The target is a DUF695 domain-containing protein from Pseudomonadota, possibly just one domain of it. The site combines a helix rich in acidic residues with neighbouring strands and loops that carry aromatic and charged side chains.

Target sequence: MTTRAEALGRIVRTWKDEQRILWSYVPELPSQPARDATPWLTILRWEYDGSAHEGMPTAEANQHMLMLEAALGKIERPEFCVEAYRRIGAGIREFYFYIADRDKFLDEFNNCLAEDPRYPITLKFYKDEEWSELRDLISDFKDVT

The binder is an antibody Fv, and it starts as: VH: QVQLQESGPGLVKPSETLSLTCTVSGFSDDAPTRHWVRQAPGKGLEWLGVITERRVTFYNTPFTSRLTISVDTSKNQFSLKLSSVTAADTAVYYCARDDIDHTVHWGQGTLVTVSS VL: EIVLTQSPDFQSVTPKEKVTITCRASQSVTYMLHWYQQKPDQSPKLLIKHASTLMSGIPSRFSGSGSGTDFTLTINSLEAEDAATYYCQQVLERPYTFGQGTKLEIK

Predicted structure:
């Protein structure tokens, strides 16, 4: 199964100390109306033990992450839930979405995961009507090839 | 709650390098953007530059040749070095930190005097 | 670089009066503008983020409005403790810039 990282368009590698971090992101901001439709930055964070693999997950943890990614794919759609970027490395897997409505997102999220194992994840929501977090990331990586 | 504290020498000789460290303590999120700002006596606030969570730096135009901002995440610190200082660099220096919801936390500030 | 111009540079005001401070940007910053209060010998304190969002712990007499190039900070009933210098800051694009400041004094 192809990971969603390969679907976002651009991949960049950075380093935290000596551990690699892979970033995958949408390389352009959407239009103002599209941003207005999805004003809530949503961060899904998974902390894992990366000590055995230079900050990367074990094969077992990665399989569970792929199951979570498959569930997230069922709720992604324009004007409701749009993935902006993701990262993995240094013991952290994160997904950054922009969503239309926190309560409706949580309902669909919980329904999609109802039969899944418990994942060691947290969710946080922040109002970000201008999609500033994606804009800043694109700016940070503008000179990286 | 997040707290920031600047440290470093309060007196620096002209032509030498001003060096400051900001120590961050308390609970913090994982996506910090770190800034340095200064304020000459009786003057307004002047933004110096930033180092992002992704270790990318941006320096305000007058400082591009003299300023270095760096981070040490293992010590929860970030630092400023300003080379070739003159009396015009005398100011209170502040560190500041954005979190992801754009709440900004400021240090108390430290006066650095450039004098012979 | 985006220049922010505040008005007025200073104002001497009577307690309980309404005070307005304006900030004009040389080009649109959308809503990406912060307001700070700074008292003598203190660090800046964020009052309002993103033009109009009042920060936790800031009295409700403070409010912000505007978007694009024209922004206003309002203090609806000035108290003696509000004597300070106020700065706007744009955070849309680097380098981030501050207005020159507005000093409020109590009569």
């Amino acid at each position: 199964m192809t990971t969603r990282a390969e679907a976002l368009g651009r991949i960049v590698r950075t380093w935290k100390d000596e551990q690699r971090i892979l970033w995958s992101y949408v390389p352009e901001l959407p239009s103002q109306p599209a941003r207005d439709a999805t004003p809530w930055l949503t961060i899904l964070r998974w902390e894992y033990d990366g000590s055995a693999h230079e900050g990367m997950p074990t094969a077992e943890a990665n399989q569970h992450m792929l199951m979570l990614e498959a569930a997230l794919g069922k709720i992604e759609r324009p004007e409701f839930c749009v993935e902006a970027y993701r990262r993995i490395g240094a013991g952290i897997r994160e997904f950054y979405f922009y969503i239309a409505d926190r309560d409706k997102f949580l309902d669909e999220f919980n329904n999609c995961l109802a039969e899944d194992p418990r994942y060691p994840i947290t969710l946080k929501f922040y109002k970000d009507e201008e999609w500033s977090e994606l804009r800043d990331l694109i700016s940070d990586f503008k000179d990286v090839t | 709650q997040v707290q920031l504290q600047e440290s470093g020498p309060g007196l620096v000789k002209p032509s030498e390098t001003l060096s400051l460290t900001c120590t961050v303590s308390g609970f913090s999120d994982d996506a910090p953007t770190r800034h340095w700002v200064r304020q000459a006596p009786g003057k307004g606030l002047e933004w110096l530059g930033v180092i992002t969570e992704r270790r990318v730096t941006f320096y305000n135009t007058p400082f591009t040749s003299r300023l270095t901002i760096s981070v040490d995440t293992s010590k929860n610190q970030f630092s400023l070095k300003l080379s070739s200082v003159t009396a015009a660099d005398t100011a209170v220096y502040y560190c500041a930190r954005d979190d992801i919801d754009h709440t900004v936390h400021w240090g108390q500030g430290t006066l650095v005097t450039v004098s012979s | 670089e985006i220049v922010l111009t505040q008005s007025p540079d200073f104002q001497s005001v009577t307690p309980k009066e309404k005070v307005t401070i304006t900030c004009r940007a040389s080009q649109s910053v959308t809503y990406m503008l912060h307001w700070y209060q700074q008292k003598p010998d203190q660090s800046p304190k964020l009052l309002i983020k993103h033009a109009s969002t009042l920060m936790s712990g800031i009295p409700s007499r403070f409010s912000g409005s505007g978007s694009g190039t024209d922004f206003t900070l309002t203090i609806n009933s000035l108290e003696a403790e509000d004597a300070a210098t106020y700065y706007c800051q744009q955070v849309l694009e680097r380098p981030y810039t501050f207005g020159q400041g507005t000093k409020l004094e109590i009569k």

All structures and outcomes here are computed predictions, with no measurement behind them. Numbering runs sequentially along each chain, and binder residues are marked heavy-chain or light-chain.

At the start, heavy-chain CDR-H2 and light-chain Arg94 gather around target Asp140. Heavy-chain Ile100 rests against target Leu41, Ile43, Tyr126 and Glu133, and CDR-L1 meets the loop holding target Glu129 and Glu130. Each variant is made from the best design so far, the incumbent, and compared with it.

The first variant changes heavy-chain valine 56 to lysine in CDR-H2, where the valine leans on target Asp140. With this change applied, binding should weaken sharply, so the valine stays. No reliable pose emerges. Lysine might seem a natural partner for aspartate, but the spot may need a compact side chain.

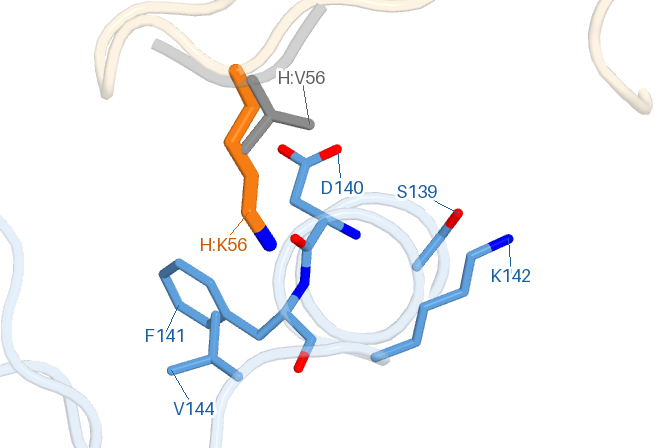
Heavy-chain valine 56 to lysine, overlaid on the incumbent's pose, with the old side chain gray, the new one orange and target residues, including Ser139, Asp140 and Phe141, blue. In every panel, a dashed line is a polar contact in that particular model; some don't hold up in repeat predictions, and the text doesn't count them.

Heavy-chain alanine 31 to aspartate alters a CDR-H1 residue with no consistent target contact. Introduced into the incumbent, it produces a predicted gain in binding and is kept. The aspartate forms a salt bridge with target Lys16, which apparently outweighs light-chain Tyr31 losing its hold on target Glu129.

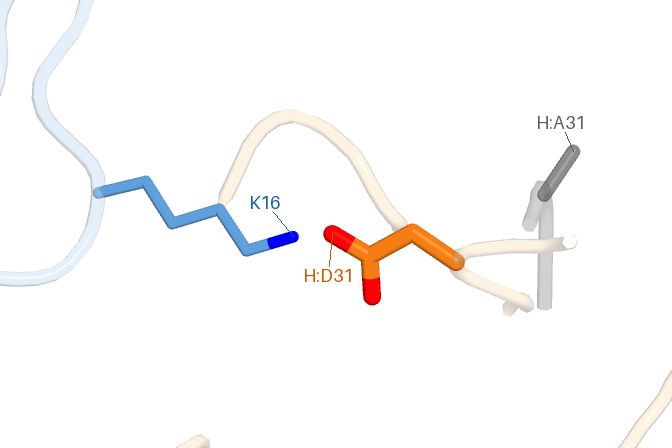
Heavy-chain alanine 31 to aspartate, beside target Lys16.

Two CDR-H2 changes come together: heavy-chain threonine 52 to leucine and arginine 54 to tyrosine. The threonine hydrogen-bonds to target Asp140, while the arginine salt-bridges to it and lies against target Trp23, Leu137 and Phe141. The computed outcome is a steep decline, and both are dropped. The complex cannot be modelled with confidence. Removing two polar partners of that aspartate is a plausible cause, though neither change can be blamed alone.

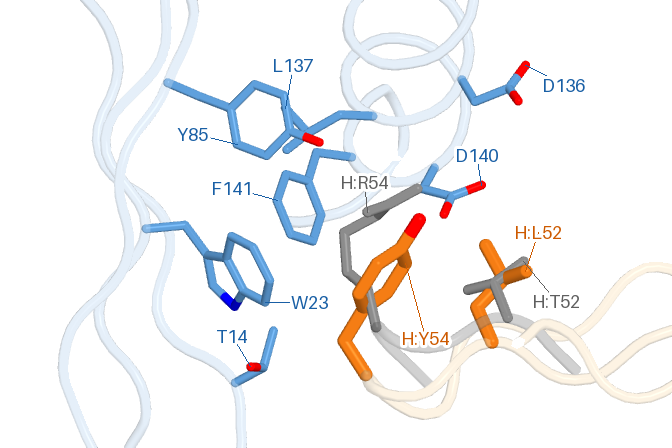
Heavy-chain threonine 52 to leucine and arginine 54 to tyrosine, overlaid on the incumbent's pose near target Trp23, Leu137, Asp140 and Phe141.

Next is heavy-chain arginine 55 to lysine, at a CDR-H2 position close to the like charge of target Lys16. This variant is predicted to bind more loosely than the incumbent and is set aside. The new lysine only grazes target Trp15 and Lys16, although CDR-L1 picks up contacts with target Glu129 and Glu130. The charge is unchanged, and the contacts do not clearly explain the loss.

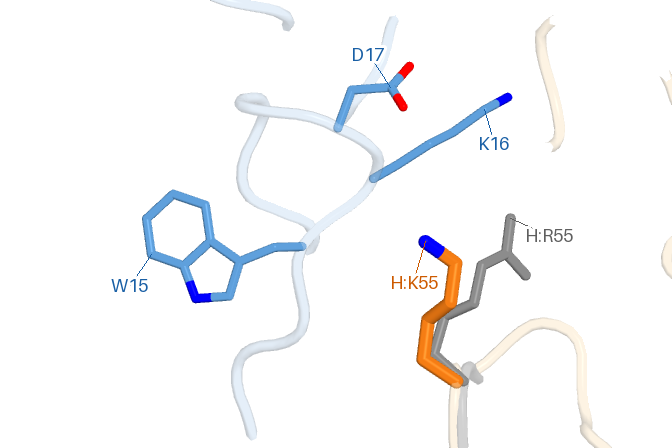
Heavy-chain arginine 55 to lysine, with target Trp15, Lys16 and Asp17.

In CDR-L1, light-chain tyrosine 31 to phenylalanine removes the hydroxyl from a ring resting on target Glu130. With this change, modelled affinity stays about where it was, and the incumbent stands. Phenylalanine makes the same contact, suggesting that the hydroxyl adds little.

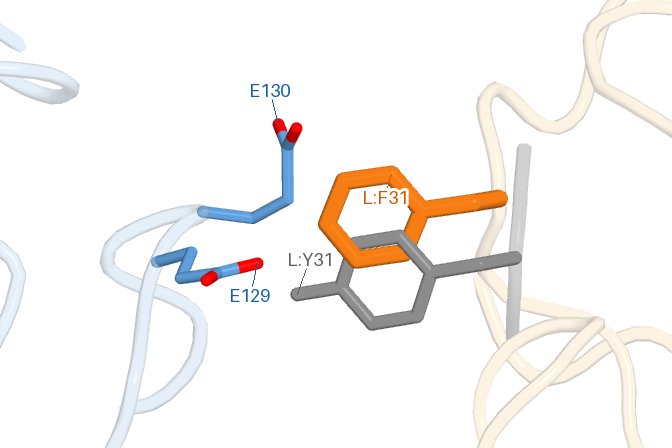
Light-chain tyrosine 31 to phenylalanine, with target Glu129 and Glu130.

Heavy-chain aspartate 101 to proline replaces a CDR-H3 residue that just brushes target Tyr126. The prediction is a better binder, which becomes the incumbent. Proline settles against that tyrosine, and light-chain Arg94 gains a hydrogen bond to target Ser139, while heavy-chain Ile100 loses target Leu41. A nonpolar ring probably suits an aromatic neighbour better than a carboxylate does, and it may also stiffen the loop.

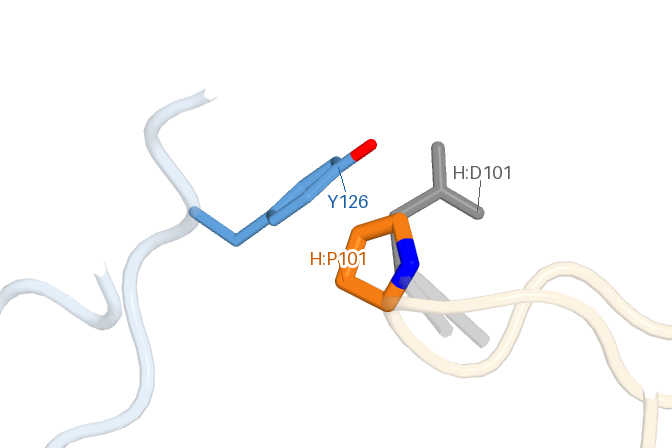
Heavy-chain aspartate 101 to proline, beside target Tyr126.

Light-chain histidine 50 to leucine falls in CDR-L2, where the histidine skims target Ser132. Once it is applied, binding is expected to weaken, so the histidine remains. Leucine finds no lasting partner, and two other contacts go: heavy-chain Phe58 with target Asp140, and light-chain Arg94 with target Ser139. The histidine may help position the surrounding loops.

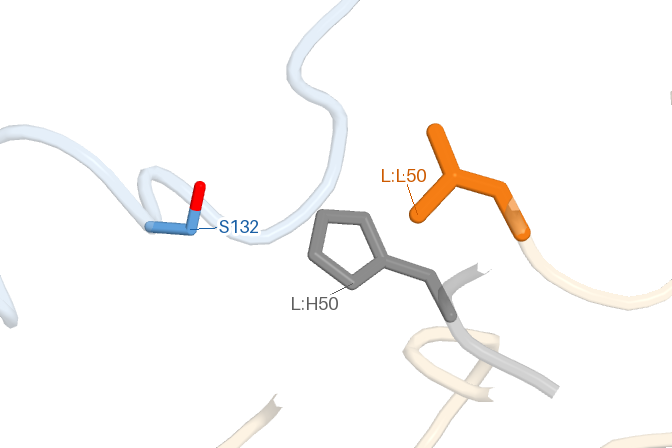
Light-chain histidine 50 to leucine, beside target Ser132.

Another variant pairs light-chain tyrosine 31 to leucine with light-chain arginine 94 to glycine. The tyrosine touches target Glu130, and the CDR-L3 arginine bonds to target Ser139 and Asp140. Together they produce a large predicted loss and are discarded. There is no trustworthy pose to inspect. Deleting the arginine's salt bridge is a reasonable suspect, but the two changes are not tested separately.

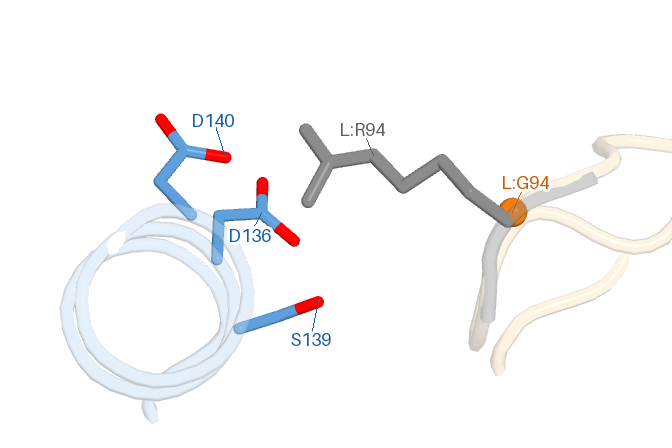
Light-chain arginine 94 to glycine, overlaid on the incumbent's pose near target Asp136, Ser139 and Asp140.

A change is made in CDR-L1, light-chain threonine 30 to glutamate, where the incumbent has no stable contact. The computed outcome is an improvement, and it carries forward. Glutamate salt-bridges to target Arg135, light-chain Met32 now meets that arginine too, and light-chain His50 meets target Glu130. The longer, acidic side chain seems to reach a positive patch that threonine leaves unused.

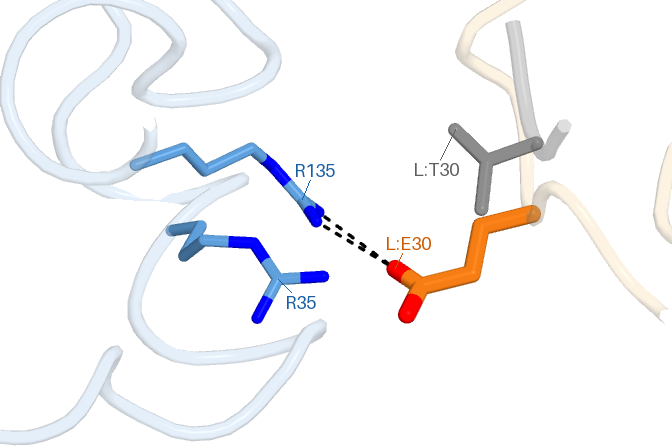
Light-chain threonine 30 to glutamate, with target Arg35 and Arg135.

Next door, light-chain tyrosine 31 to arginine replaces the ring lying against target Glu130. With it, predicted affinity rises, and the variant takes over as incumbent. Arginine preserves the packing and adds a salt bridge to the same glutamate. Since phenylalanine makes little difference here, the charge is the likely benefit.

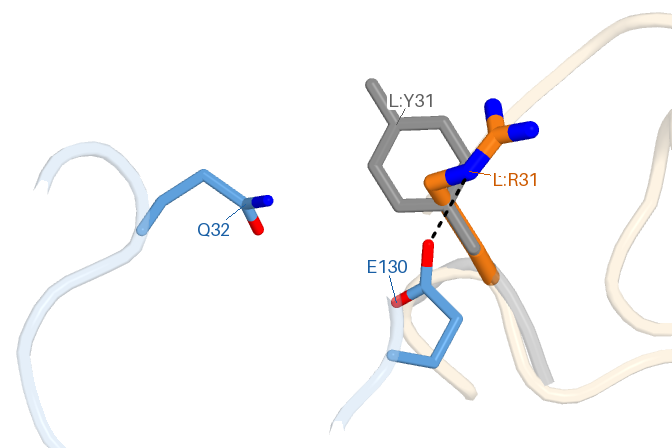
Light-chain tyrosine 31 to arginine, with target Gln32 and Glu130.

Heavy-chain phenylalanine 58 to tyrosine adds a hydroxyl to a CDR-H2 ring touching target Asp140. It is modelled as roughly on par with the incumbent and is not adopted. The tyrosine holds no steady contact, and light-chain Arg94 loses its hydrogen bond to target Ser139, so neither interaction looks decisive.

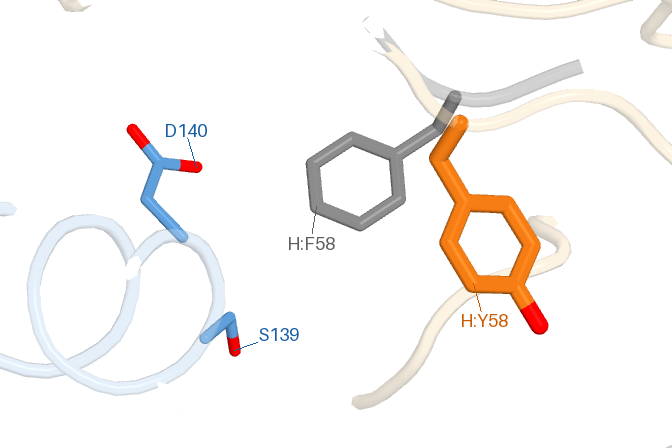
Heavy-chain phenylalanine 58 to tyrosine, with target Ser139 and Asp140.

Heavy-chain arginine 55 to aspartate comes with light-chain arginine 31 to asparagine. The first arginine now rests against target Lys16 despite their shared charge, and the second salt-bridges to target Glu130. The prediction is a far poorer binder, so both arginines stay. Aspartate makes only glancing contact with target Trp15 and Lys16, while asparagine trades the salt bridge for a hydrogen bond. Both shorter side chains may contribute, through lost packing and a lost charge pair.

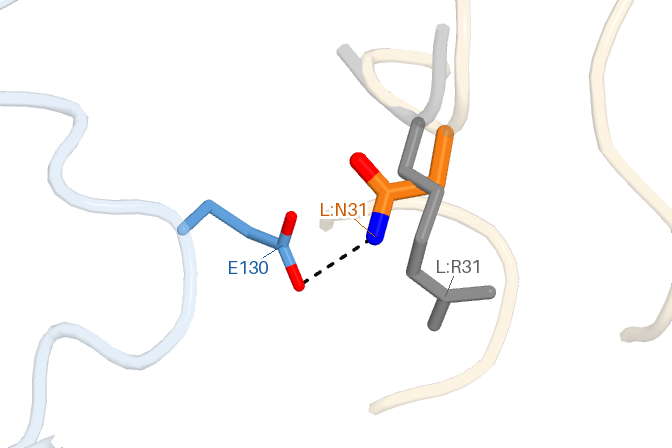
Light-chain arginine 31 to asparagine, beside target Glu130.

Light-chain glutamate 30 to tryptophan puts a large aromatic in place of the acid paired with target Arg135. When it is applied, binding should weaken, and the glutamate is retained. Tryptophan spreads over target Leu29, Arg35 and Arg135, but the salt bridge disappears, as does one between heavy-chain Asp29 and target Lys124. Charge pairing appears to be worth more here than extra surface.

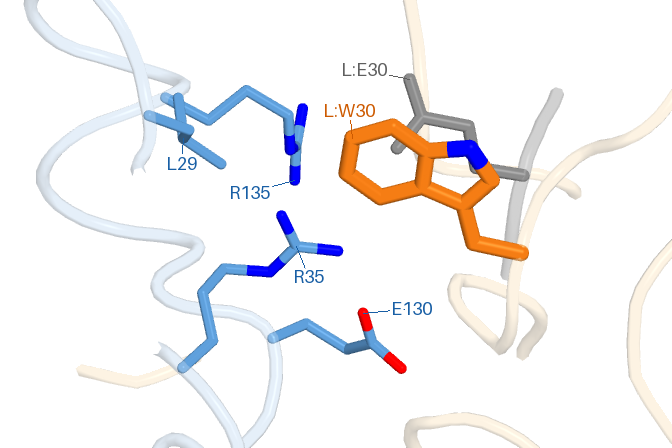
Light-chain glutamate 30 to tryptophan, with target Leu29, Arg35 and Arg135.

Heavy-chain threonine 33 to asparagine, in CDR-H1, is combined with heavy-chain aspartate 98 to glutamine, in CDR-H3. Neither original residue reliably touches the target. Introduced into the incumbent, the pair produces a computed gain, and both are kept. Glutamine hydrogen-bonds to target Asp136, which asparagine only brushes. Heavy-chain Pro101 adds packing on target Asp128, and heavy-chain His102 on target Ser132 and Asp136, though it loses its hydrogen bond to the serine. Swapping an acid for a neutral donor beside an acidic helix makes chemical sense, but the credit belongs to the pair.

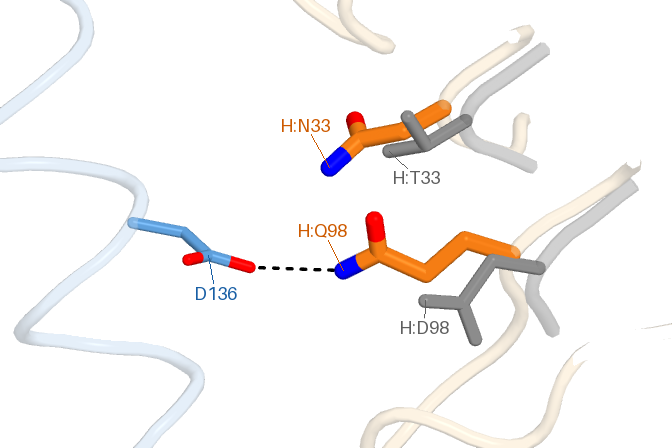
Heavy-chain threonine 33 to asparagine and aspartate 98 to glutamine, with target Asp136.

Heavy-chain arginine 54 to lysine changes the residue that spans target Trp23, Leu137 and Phe141 and pairs with target Asp140. The predicted outcome is a decline, leaving the incumbent in place. Lysine keeps both the packing and the salt bridge, but heavy-chain Thr52 loses its hydrogen bond to the aspartate. Arginine's flat guanidinium group may organise this cluster better than an amine can.

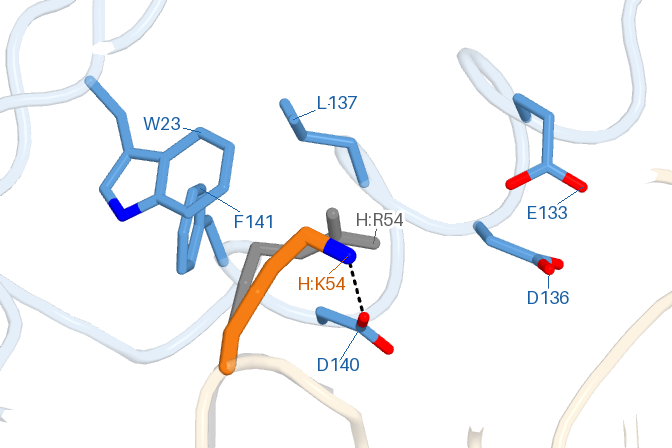
Heavy-chain arginine 54 to lysine, with target Trp23, Leu137, Asp140 and Phe141.

Heavy-chain arginine 54 to glutamine is paired with heavy-chain glutamine 98 to histidine, replacing that same arginine and a hydrogen-bond partner of target Asp136. The variant is predicted to bind far more loosely and is dropped. The new glutamine touches target Thr14, Trp23 and Phe141, but neither it nor heavy-chain Thr52 engages target Asp140, and the histidine has no steady partner. Those losses presumably outweigh new salt bridges from heavy-chain Glu53 to target Arg87 and from light-chain Arg94 to target Asp136.

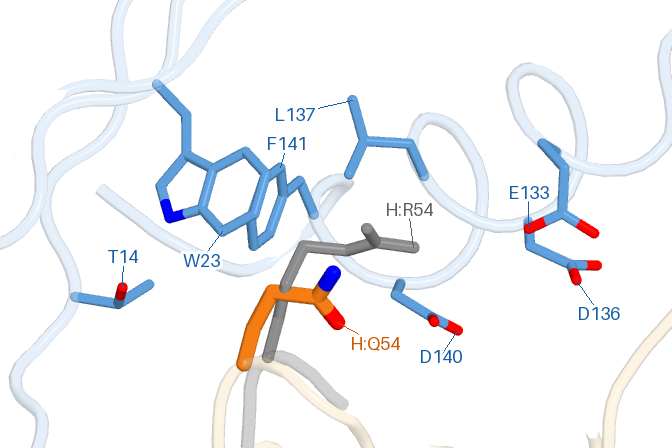
Heavy-chain arginine 54 to glutamine, with target Thr14, Trp23, Asp140 and Phe141.

The best design overall therefore carries heavy-chain Asp31, Asn33, Gln98 and Pro101 with light-chain Glu30 and Arg31, and it is predicted to bind far better than the start.

Its sequence is: VH: QVQLQESGPGLVKPSETLSLTCTVSGFSDDDPNRHWVRQAPGKGLEWLGVITERRVTFYNTPFTSRLTISVDTSKNQFSLKLSSVTAADTAVYYCARQDIPHTVHWGQGTLVTVSS VL: EIVLTQSPDFQSVTPKEKVTITCRASQSVERMLHWYQQKPDQSPKLLIKHASTLMSGIPSRFSGSGSGTDFTLTINSLEAEDAATYYCQQVLERPYTFGQGTKLEIK

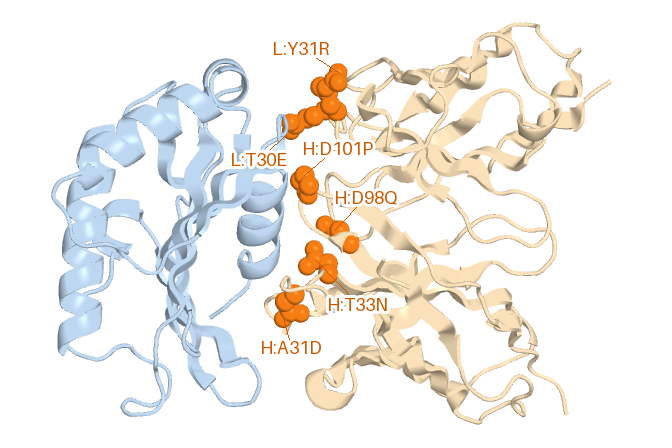
The final complex, with the target pale blue, the binder pale orange and side chains that differ from the start as orange spheres.

For this target, the predictions favor a core built around its Asp140: arginine at heavy-chain 54 for both charge and packing, compact heavy-chain Thr52 and Val56 alongside, and light-chain Arg94 as another salt-bridge partner. The evidence for the threonine and the light-chain arginine comes from contacts and paired changes. Around that core they favor matched charges, with heavy-chain Asp31 facing target Lys16, light-chain Glu30 facing target Arg35 and Arg135, and light-chain Arg31 facing target Glu130. They also favor proline at heavy-chain 101 against target Tyr126, and neutral amides at heavy-chain 33 and 98, taken together, near target Asp136.

The predictions argue against stripping polar partners from target Asp140, putting a long charged residue at heavy-chain 56, or trading the salt bridge at light-chain 30 for bulk. Lysine is not expected to stand in for arginine at heavy-chain 54 or 55, and light-chain His50 looks worth keeping despite its modest contact.